Biochemist: Which surface of the target, a DUF488 family protein, does this antibody Fv cover? Here are the sequences.

Target: MDRVLRMKRVYDPPAGDDGHRVLVDRLWPRGLAKEAARVDEWPKEVTPSTELRKWYHEDPDGRRDEFTRRYLHELDGPDQQAGLARLWAALGRGPVTLLTSAKDVAHSHVPVLVSVLEGKPGSGGHGGRPHGGGPKS

Starting design: VH: EVQLQQSGPELVKPGASVKISCKTSGYTFTNYFMYWVKQSLGKSLEWIGGNLPVTGKTTYKQFFKGKATLTVDKSSSTAYMELRSLTSEDSAVYYCARTRLSLAGVASFWGQGTSVTVSS VL: DIVMTQSQKFMSTSVGDRVSVTCKSSQNNDYRLAWYQQKPGQSPKALIYSASTRFSGVPDHFTGSGSGTDFTLTISNVQSADLAEYFCQQGNLFMVTFGGGTKLEIK

Computed backbone of the complex, before any changes:
């Protein structure tokens, strides 16, 4: 059975084929009522720590690779693994849509989380990094 | 303490089947991917496939499809691998190993290994 | 399928030396590369993940480096306890591949 996993802004309207709608932000989206959002699950434990998120926002273009490495390390904890396992179970039952309030989803944490759920942690998502990668990028 | 305890050595005839168990303790069985590895004498480690117990879904390396069947029993926190139609090429030590979803299949916890010897 | 190649099957060394074990991937592997140590009669022991990150309790004379397709495990100041076989592994949860191994021995 092929797994269907999508990324979407939480402010975009819910679609019938979204399946299980999962908010993957640490904070609730500003200006959005819970009944309007149609969020089925809010696993805060799989989101980056507040410290890591703040650090990343100081220089997103320069810090993407190190952010990815640090976020993957945070996901190694028991609570995070339990959250990931629940997302895995949801993927086994049908489509899953990961939701974020980030304006630029491709440069958010969500592509890293998608890469984990696809079994290739740290693989490039749609956010892509400059060609010629490596630590100096 | 995380432990993976495998069943004992097997001596079997060609054409038979064998089922190896991997009993786990010290962690939440359903939350971690379990995989199996073959190591023939003088050869490298060969990944057979894996199972995420919470879903029961299995993934096999193509070579081992039809040779190996991976199952789990959630109530006993035990993973199983059945090898069928055994030949001398199947003689090896077989390991179960636990990995984390965030570590790309890297396993820091391994069973002690189960020796399977196929003799004519 | 991805192929992981360790071109040196055997390496001889002396206590106190510095040795480098190499691993090449047939495809770009980013940083998803691990190193294992296996002593005779024992299960593999994970040393390094993400190309260069040591697992807790692994001595710092084991150093991992590289990215993409070319990776190296460096063992500085080799000790008798380091005599083992070393395997690389590429990181894909659904398709794990090991290198052929490099046996380190004392001359």
């Amino acid at each position: 059975m092929d797994r269907v996993l999508r990324m979407k802004r939480v402010y975009d309207p819910p679609a019938g084929d979204d399946g299980h709608r999962v908010l993957v932000d640490r904070l609730w989206p500003r200006g959005l009522a819970k009944e309007a959002a149609r969020v089925d699950e809010w696993p805060k434990e799989v989101t980056p720590s507040t410290e890591l998120r703040k650090w990343y926002h100081e220089d997103p273009d320069g810090r993407r690779d190190e952010f990815t490495r640090r976020y993957l390390h945070e996901l190694d904890g028991p609570d995070q693994q339990a959250g990931l396992a629940r997302l895995w179970a949801a993927l086994g039952r049908g489509p899953v849509t990961l939701l974020t309030s980030a304006k630029d989803v491709a440069h958010s944490h969500v592509p890293v989380l998608v890469s984990v759920l696809e079994g290739k942690p740290g693989s490039g998502g749609h956010g892509g990094r400059p060609h010629g990668g490596g630590p100096k990028s | 303490e995380v432990q993976l305890q495998q069943s004992g050595p097997e001596l079997v005839k060609p054409g038979a089947s064998v089922k190896i168990s991997c009993k786990t303790s010290g962690y939440t069985f359903t939350n971690y991917f379990m995989y199996w590895v073959k190591q023939s004498l003088g050869k490298s480690l060969e990944w057979i496939g894996g199972n995420l117990p919470v879903t029961g879904k299995t993934t096999y390396k193509q070579f081992f499809k039809g040779k190996a069947t991976l199952t789990v029993d959630k109530s006993s926190s035990t993973a199983y691998m059945e090898l069928r139609s055994l030949t001398s090429e199947d003689s090896a030590v077989y390991y179960c190993a636990r990995t984390r979803l965030s570590l790309a299949g890297v396993a820091s916890f391994w069973g002690q290994g189960t020796s399977v010897t196929v003799s004519s | 399928d991805i192929v992981m190649t360790q071109s040196q099957k055997f390496m001889s060394t002396s206590v106190g030396d510095r040795v480098s074990v190499t691993c090449k991937s047939s495809q770009n592997n980013d940083y998803r590369l691990a190193w294992y140590q296996q002593k005779p009669g024992q299960s593999p022991k994970a040393l390094i993940y993400s190309a260069s990150t040591r697992f807790s309790g692994v001595p710092d004379h084991f150093t991992g480096s590289g990215s993409g397709t070319d990776f190296t495990l460096t063992i500085s100041n080799v000790q008798s306890a380091d005599l083992a076989e070393y395997f690389c592994q590429q990181g894909n949860l659904f398709m794990v591949t090991f290198g052929g191994g490099t046996k380190l021995e004392i001359k």

Structural biologist: A helical face running from Asp76 to Ala89, plus the nearby loop from Gly119 to Pro121. Antibody numbering is sequential along each chain. Every structure here, and every gain, loss or tie, is a computational estimate rather than a measurement.

Biochemist: Heavy Tyr32 rests on target Gln81, and heavy Lys57 grazes Met1. Can I order heavy Y32F/K57E without risking binding?

Structural biologist: No, predicted binding drops sharply, and no reliable complex emerges. Either the lost hydroxyl or the reversed charge could be responsible.

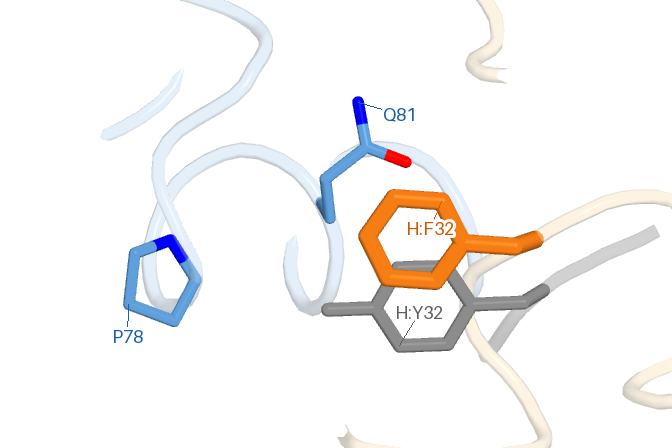
Heavy Y32F near target Pro78 and Gln81, with the old side chain gray, the new one orange and target residues blue. The close-ups each come from a single predicted structure, whose polar contacts are dashed; the discussion ignores those that don't recur across predictions.

Biochemist: Heavy Leu101 lies against target Leu84 and Trp88. How would heavy Y32F/L101E, again altering the Gln81 contact, compare with the start?

Structural biologist: Expected affinity is far lower, with no dependable pose. A carboxylate probably suits that hydrophobic patch poorly, though Y32F confounds the comparison.

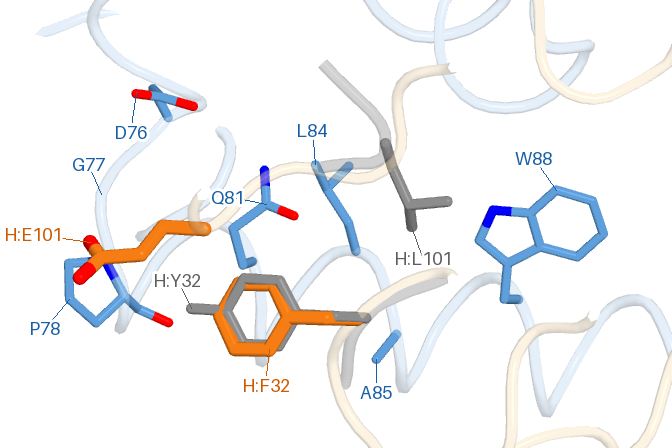
Heavy Y32F/L101E laid onto the earlier pose, near target Gln81, Leu84 and Trp88.

Biochemist: Is heavy Y32L alone, replacing the ring beside Gln81, an improvement or a regression?

Structural biologist: A large predicted regression, leaving the binder's placement uncertain. This single substitution suggests that leucine cannot replace tyrosine's flat ring and polar tip.

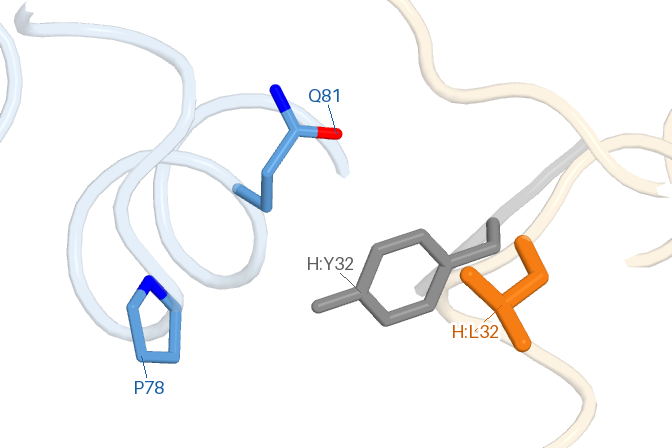
Heavy Y32L beside target Pro78 and Gln81.

Biochemist: Heavy Arg100 forms a salt bridge with target Asp76. True or false: heavy R100D/L101R, which also replaces the leucine on Trp88, favors binding.

Structural biologist: False; it is predicted to disfavor binding strongly, and no convincing pose remains. Plausibly, aspartate repels Asp76 while arginine brings charge to a nonpolar patch.

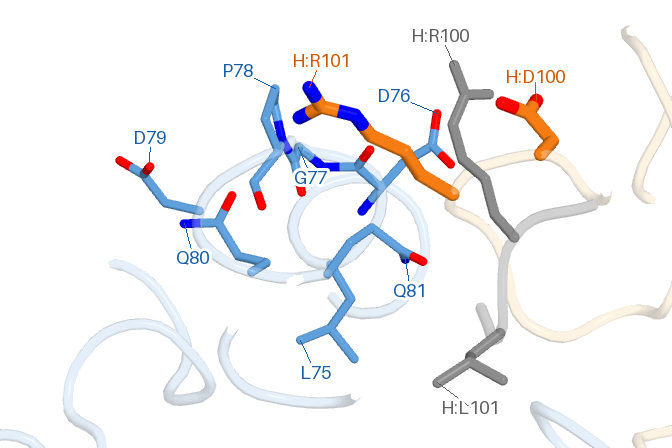
Heavy R100D/L101R superimposed on the earlier pose, near target Asp76 and Gln81.

Biochemist: Heavy Thr55 touches target Ala89, and heavy Leu101 covers Leu84 and Trp88. Is heavy T55L/L101Q an upgrade or a downgrade?

Structural biologist: A steep computed downgrade. The binder shifts, Leu55 only brushes the target, and heavy Asn31 leaves Ala82. Gln101 meets Gln81 and Trp88 but misses Leu84, so lost hydrophobic packing may contribute.

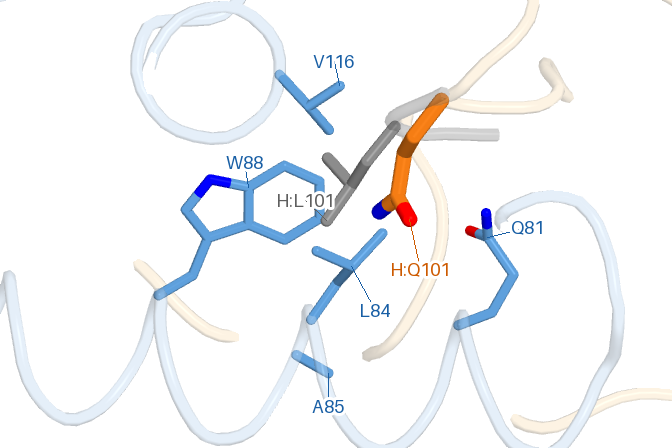
Heavy L101Q among target Gln81, Leu84 and Trp88.

Biochemist: Heavy Ser102 skims target Leu72, Asp76, Gln81 and Pro121, while light Tyr31 has no stable contact. Is heavy S102L with light Y31R safe to order?

Structural biologist: No, modelled binding falls a long way, without a trustworthy pose. Leucine might crowd the serine's enclosed spot, but the arginine could also be at fault.

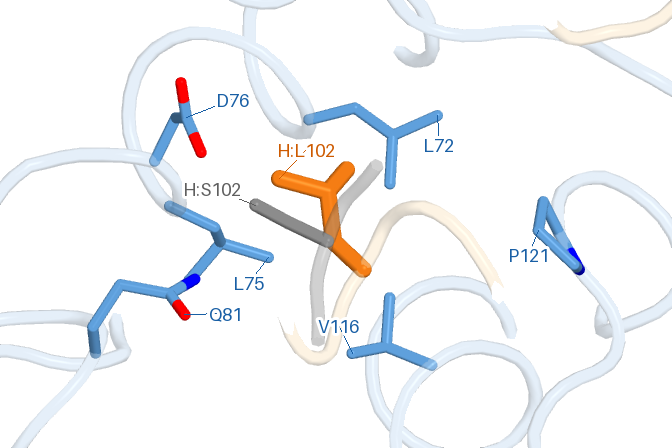
Heavy S102L amid target Leu72, Asp76, Gln81 and Pro121.

Biochemist: Heavy Ala104 sits on target Pro121, and light Asn92 on Lys120. Imagine heavy A104M with light N92G: how does affinity compare?

Structural biologist: It is predicted to be much lower, and the complex is poorly defined. Methionine may fit badly against the target loop, or glycine may loosen light CDR3.

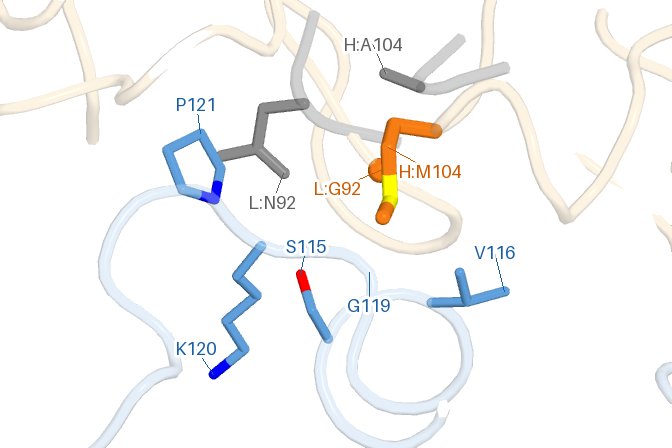
Heavy A104M and light N92G near target Lys120 and Pro121.

Biochemist: Does heavy T55A, trimming the side chain on target Ala89, improve or worsen things?

Structural biologist: Neither; predicted binding is on par. Alanine just grazes Trp88 and Ala89, while light Phe94 picks up Met1. Threonine's hydroxyl and methyl seem dispensable. The starting design remains our reference.

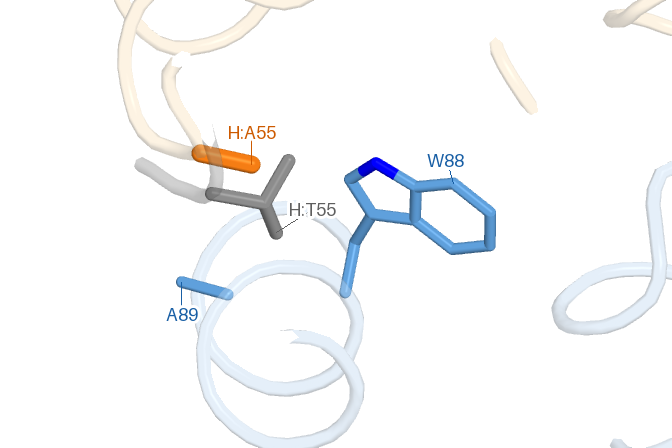
Heavy T55A beside target Trp88 and Ala89.

Biochemist: Heavy Leu103, in CDR3, hardly reaches target Pro121. True or false: heavy L103Q favors binding.

Structural biologist: True, by prediction, and it becomes the best design so far. In a shifted pose, Gln103 packs against Asp76 and hydrogen bonds to it. Heavy Arg100 trades its salt bridge for a bond to Asp76's backbone, and heavy Leu101 gains Ala85. An underused leucine has apparently become a polar partner for the carboxylate.

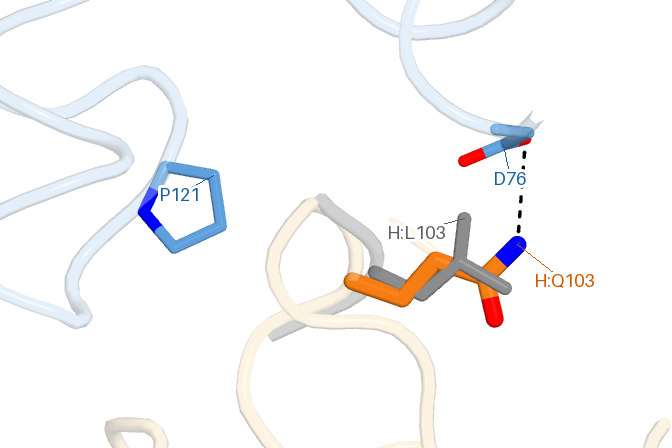
Heavy L103Q with target Asp76 and Pro121.

Biochemist: In that design, heavy Asn31 contacts target Ala82 and Ala85, while light Arg32 touches Lys120 and hydrogen bonds to Ser123. Is adding heavy N31D with light R32Y an upgrade or a downgrade?

Structural biologist: A sideways move in predicted binding, and it is not kept. The pose shifts, but Asp31 retains both alanines. Tyr32 lies on Lys120 and Pro121 and bonds to the proline's backbone, perhaps exchanging one loop contact for an equivalent.

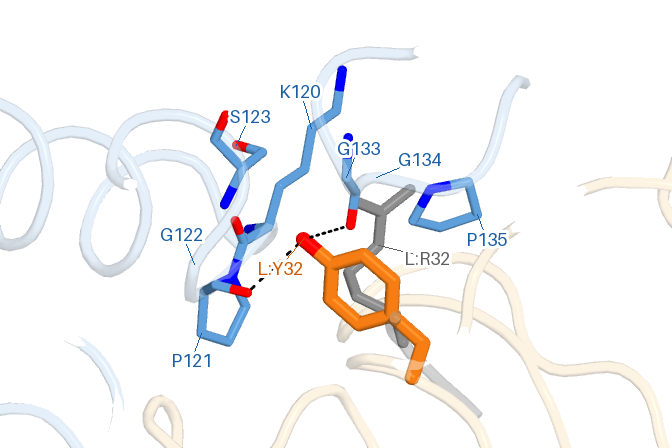
Light R32Y by target Lys120, Pro121 and Ser123.

Biochemist: Can I safely order heavy Q103L with light N92G, replacing the residues on target Asp76 and Lys120?

Structural biologist: No, binding is expected to fall far below the best design so far. The binder moves, Leu103 finds no lasting contact, and Gly92 merely brushes Gly119. Heavy Arg100 loses Gln81 and heavy Leu101 loses Ala85. Both substitutions remove contacts, so both may matter.

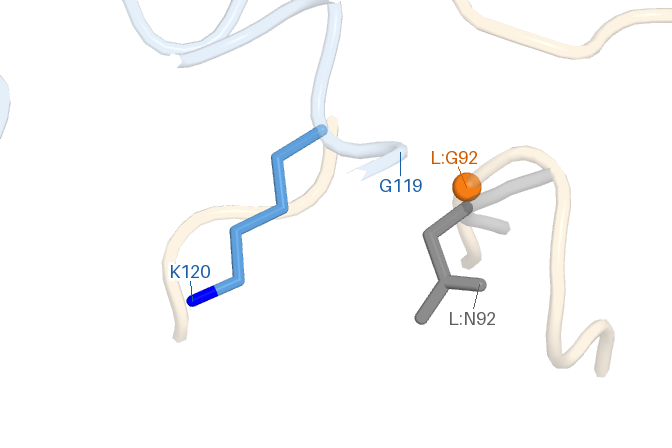
Light N92G near target Gly119 and Lys120.

Biochemist: Light Leu93 touches target Trp88 and Gly119, sharing a backbone hydrogen bond with the glycine. What affinity would light L93P have alongside heavy N31D, over the two alanines?

Structural biologist: Much lower computed affinity, with no credible pose. Since N31D was tolerated in another pairing, proline is the likelier cause: it lacks a backbone NH and could distort the loop.

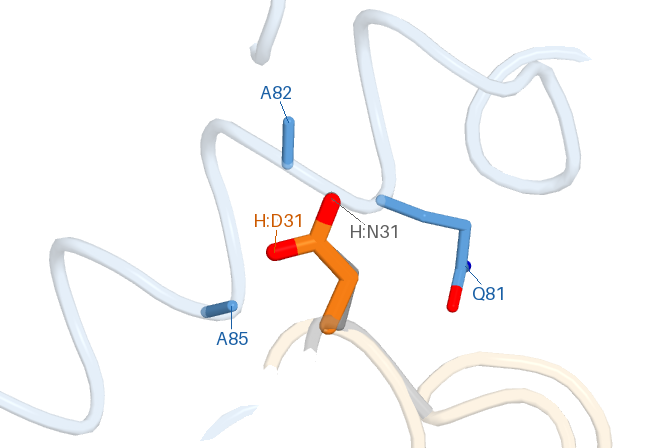
Heavy N31D near target Gln81, Ala82 and Ala85.

Biochemist: Heavy Tyr32 meets target Gln81, and light Phe94 meets Trp88. Is heavy Y32L with light F94Y an improvement or a regression?

Structural biologist: A major predicted regression, with the pose unresolved. Y32L was already damaging alone, so this says little about the added hydroxyl.

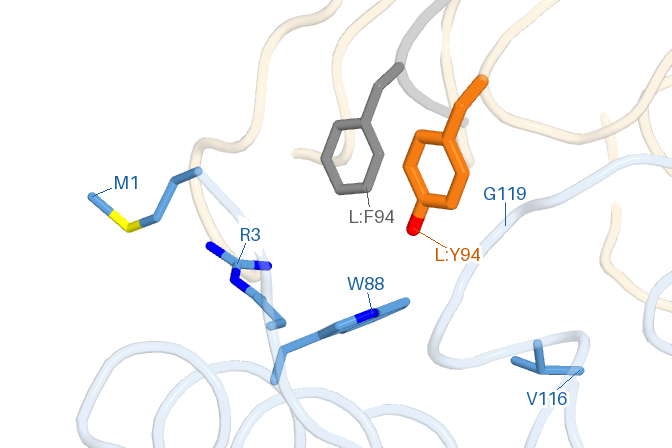
Light F94Y near target Arg3, Trp88 and Gly119.

Biochemist: Heavy Arg100 now contacts target Asp76 and Gln81, while light Asp30 skims Ser123, Gly124 and His126. True or false: heavy R100D with light D30L favors binding.

Structural biologist: False; modelled binding suffers badly, and no firm placement emerges. Both designs containing R100D fit repulsion from Asp76, although neither isolates it.

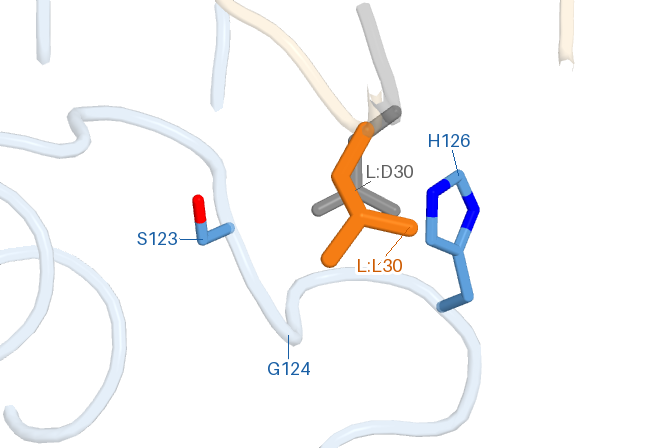
Light D30L laid onto the earlier pose, near target Ser123, Gly124 and His126.

Biochemist: Heavy Ala104 rests on target Pro121, and light Tyr31 now on His126. Upgrade or downgrade for heavy A104I with light Y31F?

Structural biologist: A predicted upgrade, making this the best design so far. The binder repositions: Ile104 meets Gly119, and Phe31 lies on helical Thr68, Arg69 and Leu72. Heavy Arg100 regains its salt bridge and light Tyr49 bonds to Asp76, though light Arg32 loses Lys120 and its Ser123 bond. Broader helix coverage may explain the gain, but neither substitution earns sole credit.

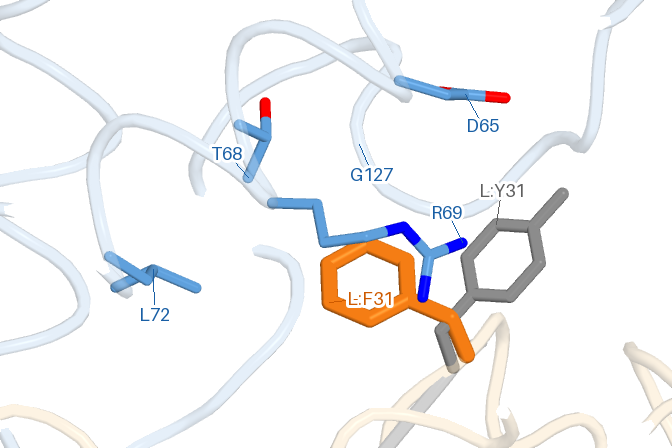
Light Y31F near target Thr68, Arg69 and Leu72, with the old binder laid onto the new pose.

Biochemist: Heavy Gln103 still hydrogen bonds to target Asp76. Can I order heavy Q103L alone on this background without losing binding?

Structural biologist: No, predicted binding drops steeply. Leucine only grazes Asp76, and heavy Arg100, Leu101 and Ile104 lose Gln81, Ala85 and Gly119, respectively. The glutamine's hydrogen bond probably helps seat the whole loop.

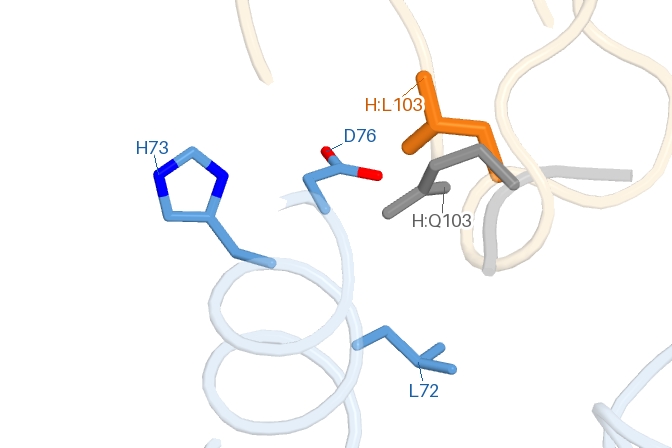
Heavy Q103L near target Leu72, His73 and Asp76.

Biochemist: Heavy Asn31 covers target Gln81, Ala82 and Ala85, while heavy Ser108 has no consistent contact. How would heavy N31D/S108D compare with the best design so far?

Structural biologist: Predicted affinity is far higher, and both substitutions are kept. Asp31 touches the same residues and Asp108 stays off the target, so their own contacts don't explain it. Elsewhere, heavy Val54 gains Ala85, heavy Ser102 bonds to Leu75's backbone, and heavy Ile104 takes up Pro121 as light Arg32 leaves it. An indirect effect on loop shape is possible.

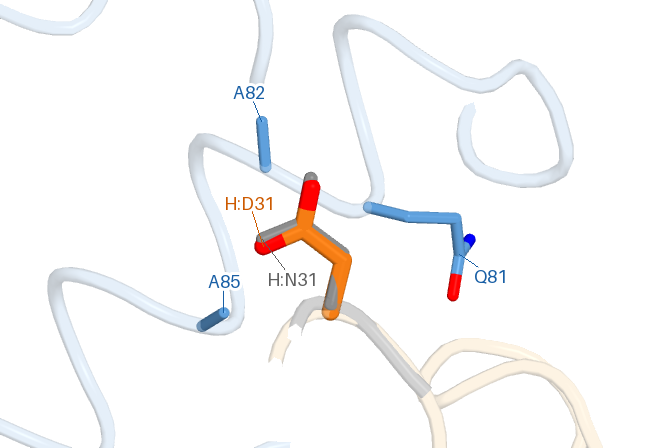
Heavy N31D against target Gln81, Ala82 and Ala85.

Biochemist: Which design is best overall?

Structural biologist: That one, combining heavy N31D/L103Q/A104I/S108D with light Y31F. Its modelled interface is confident, and its predicted binding far exceeds the start's.

Final design: VH: EVQLQQSGPELVKPGASVKISCKTSGYTFTDYFMYWVKQSLGKSLEWIGGNLPVTGKTTYKQFFKGKATLTVDKSSSTAYMELRSLTSEDSAVYYCARTRLSQIGVADFWGQGTSVTVSS VL: DIVMTQSQKFMSTSVGDRVSVTCKSSQNNDFRLAWYQQKPGQSPKALIYSASTRFSGVPDHFTGSGSGTDFTLTISNVQSADLAEYFCQQGNLFMVTFGGGTKLEIK

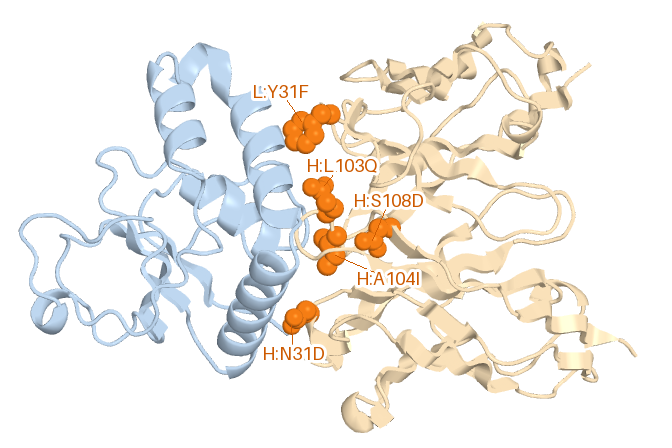
The whole final complex, with the target pale blue, the binder pale orange and side chains differing from the start as orange spheres.

Biochemist: So what does this target want from a binder?

Structural biologist: The predictions favor polar partners around target Asp76: heavy Arg100 for charge, with heavy Gln103, heavy Ser102 and light Tyr49 for hydrogen bonds. They favor heavy Tyr32 on Gln81, and hydrophobic heavy Leu101 and Leu52 over Leu84, Ala85 and Trp88. Light Phe31 covers the helix around Leu72, while heavy Ile104 and light Asn92, Leu93 and Phe94 hold the Gly119 loop. Keep Phe31 with Ile104, and heavy Asp31 with Asp108, since each pair gains together.

The clearest things to avoid are leucine at heavy 32 or 103. On evidence from paired substitutions only, the predictions also discourage aspartate at heavy 100, polar or charged residues at heavy 101, glycine at light 92 and proline at light 93.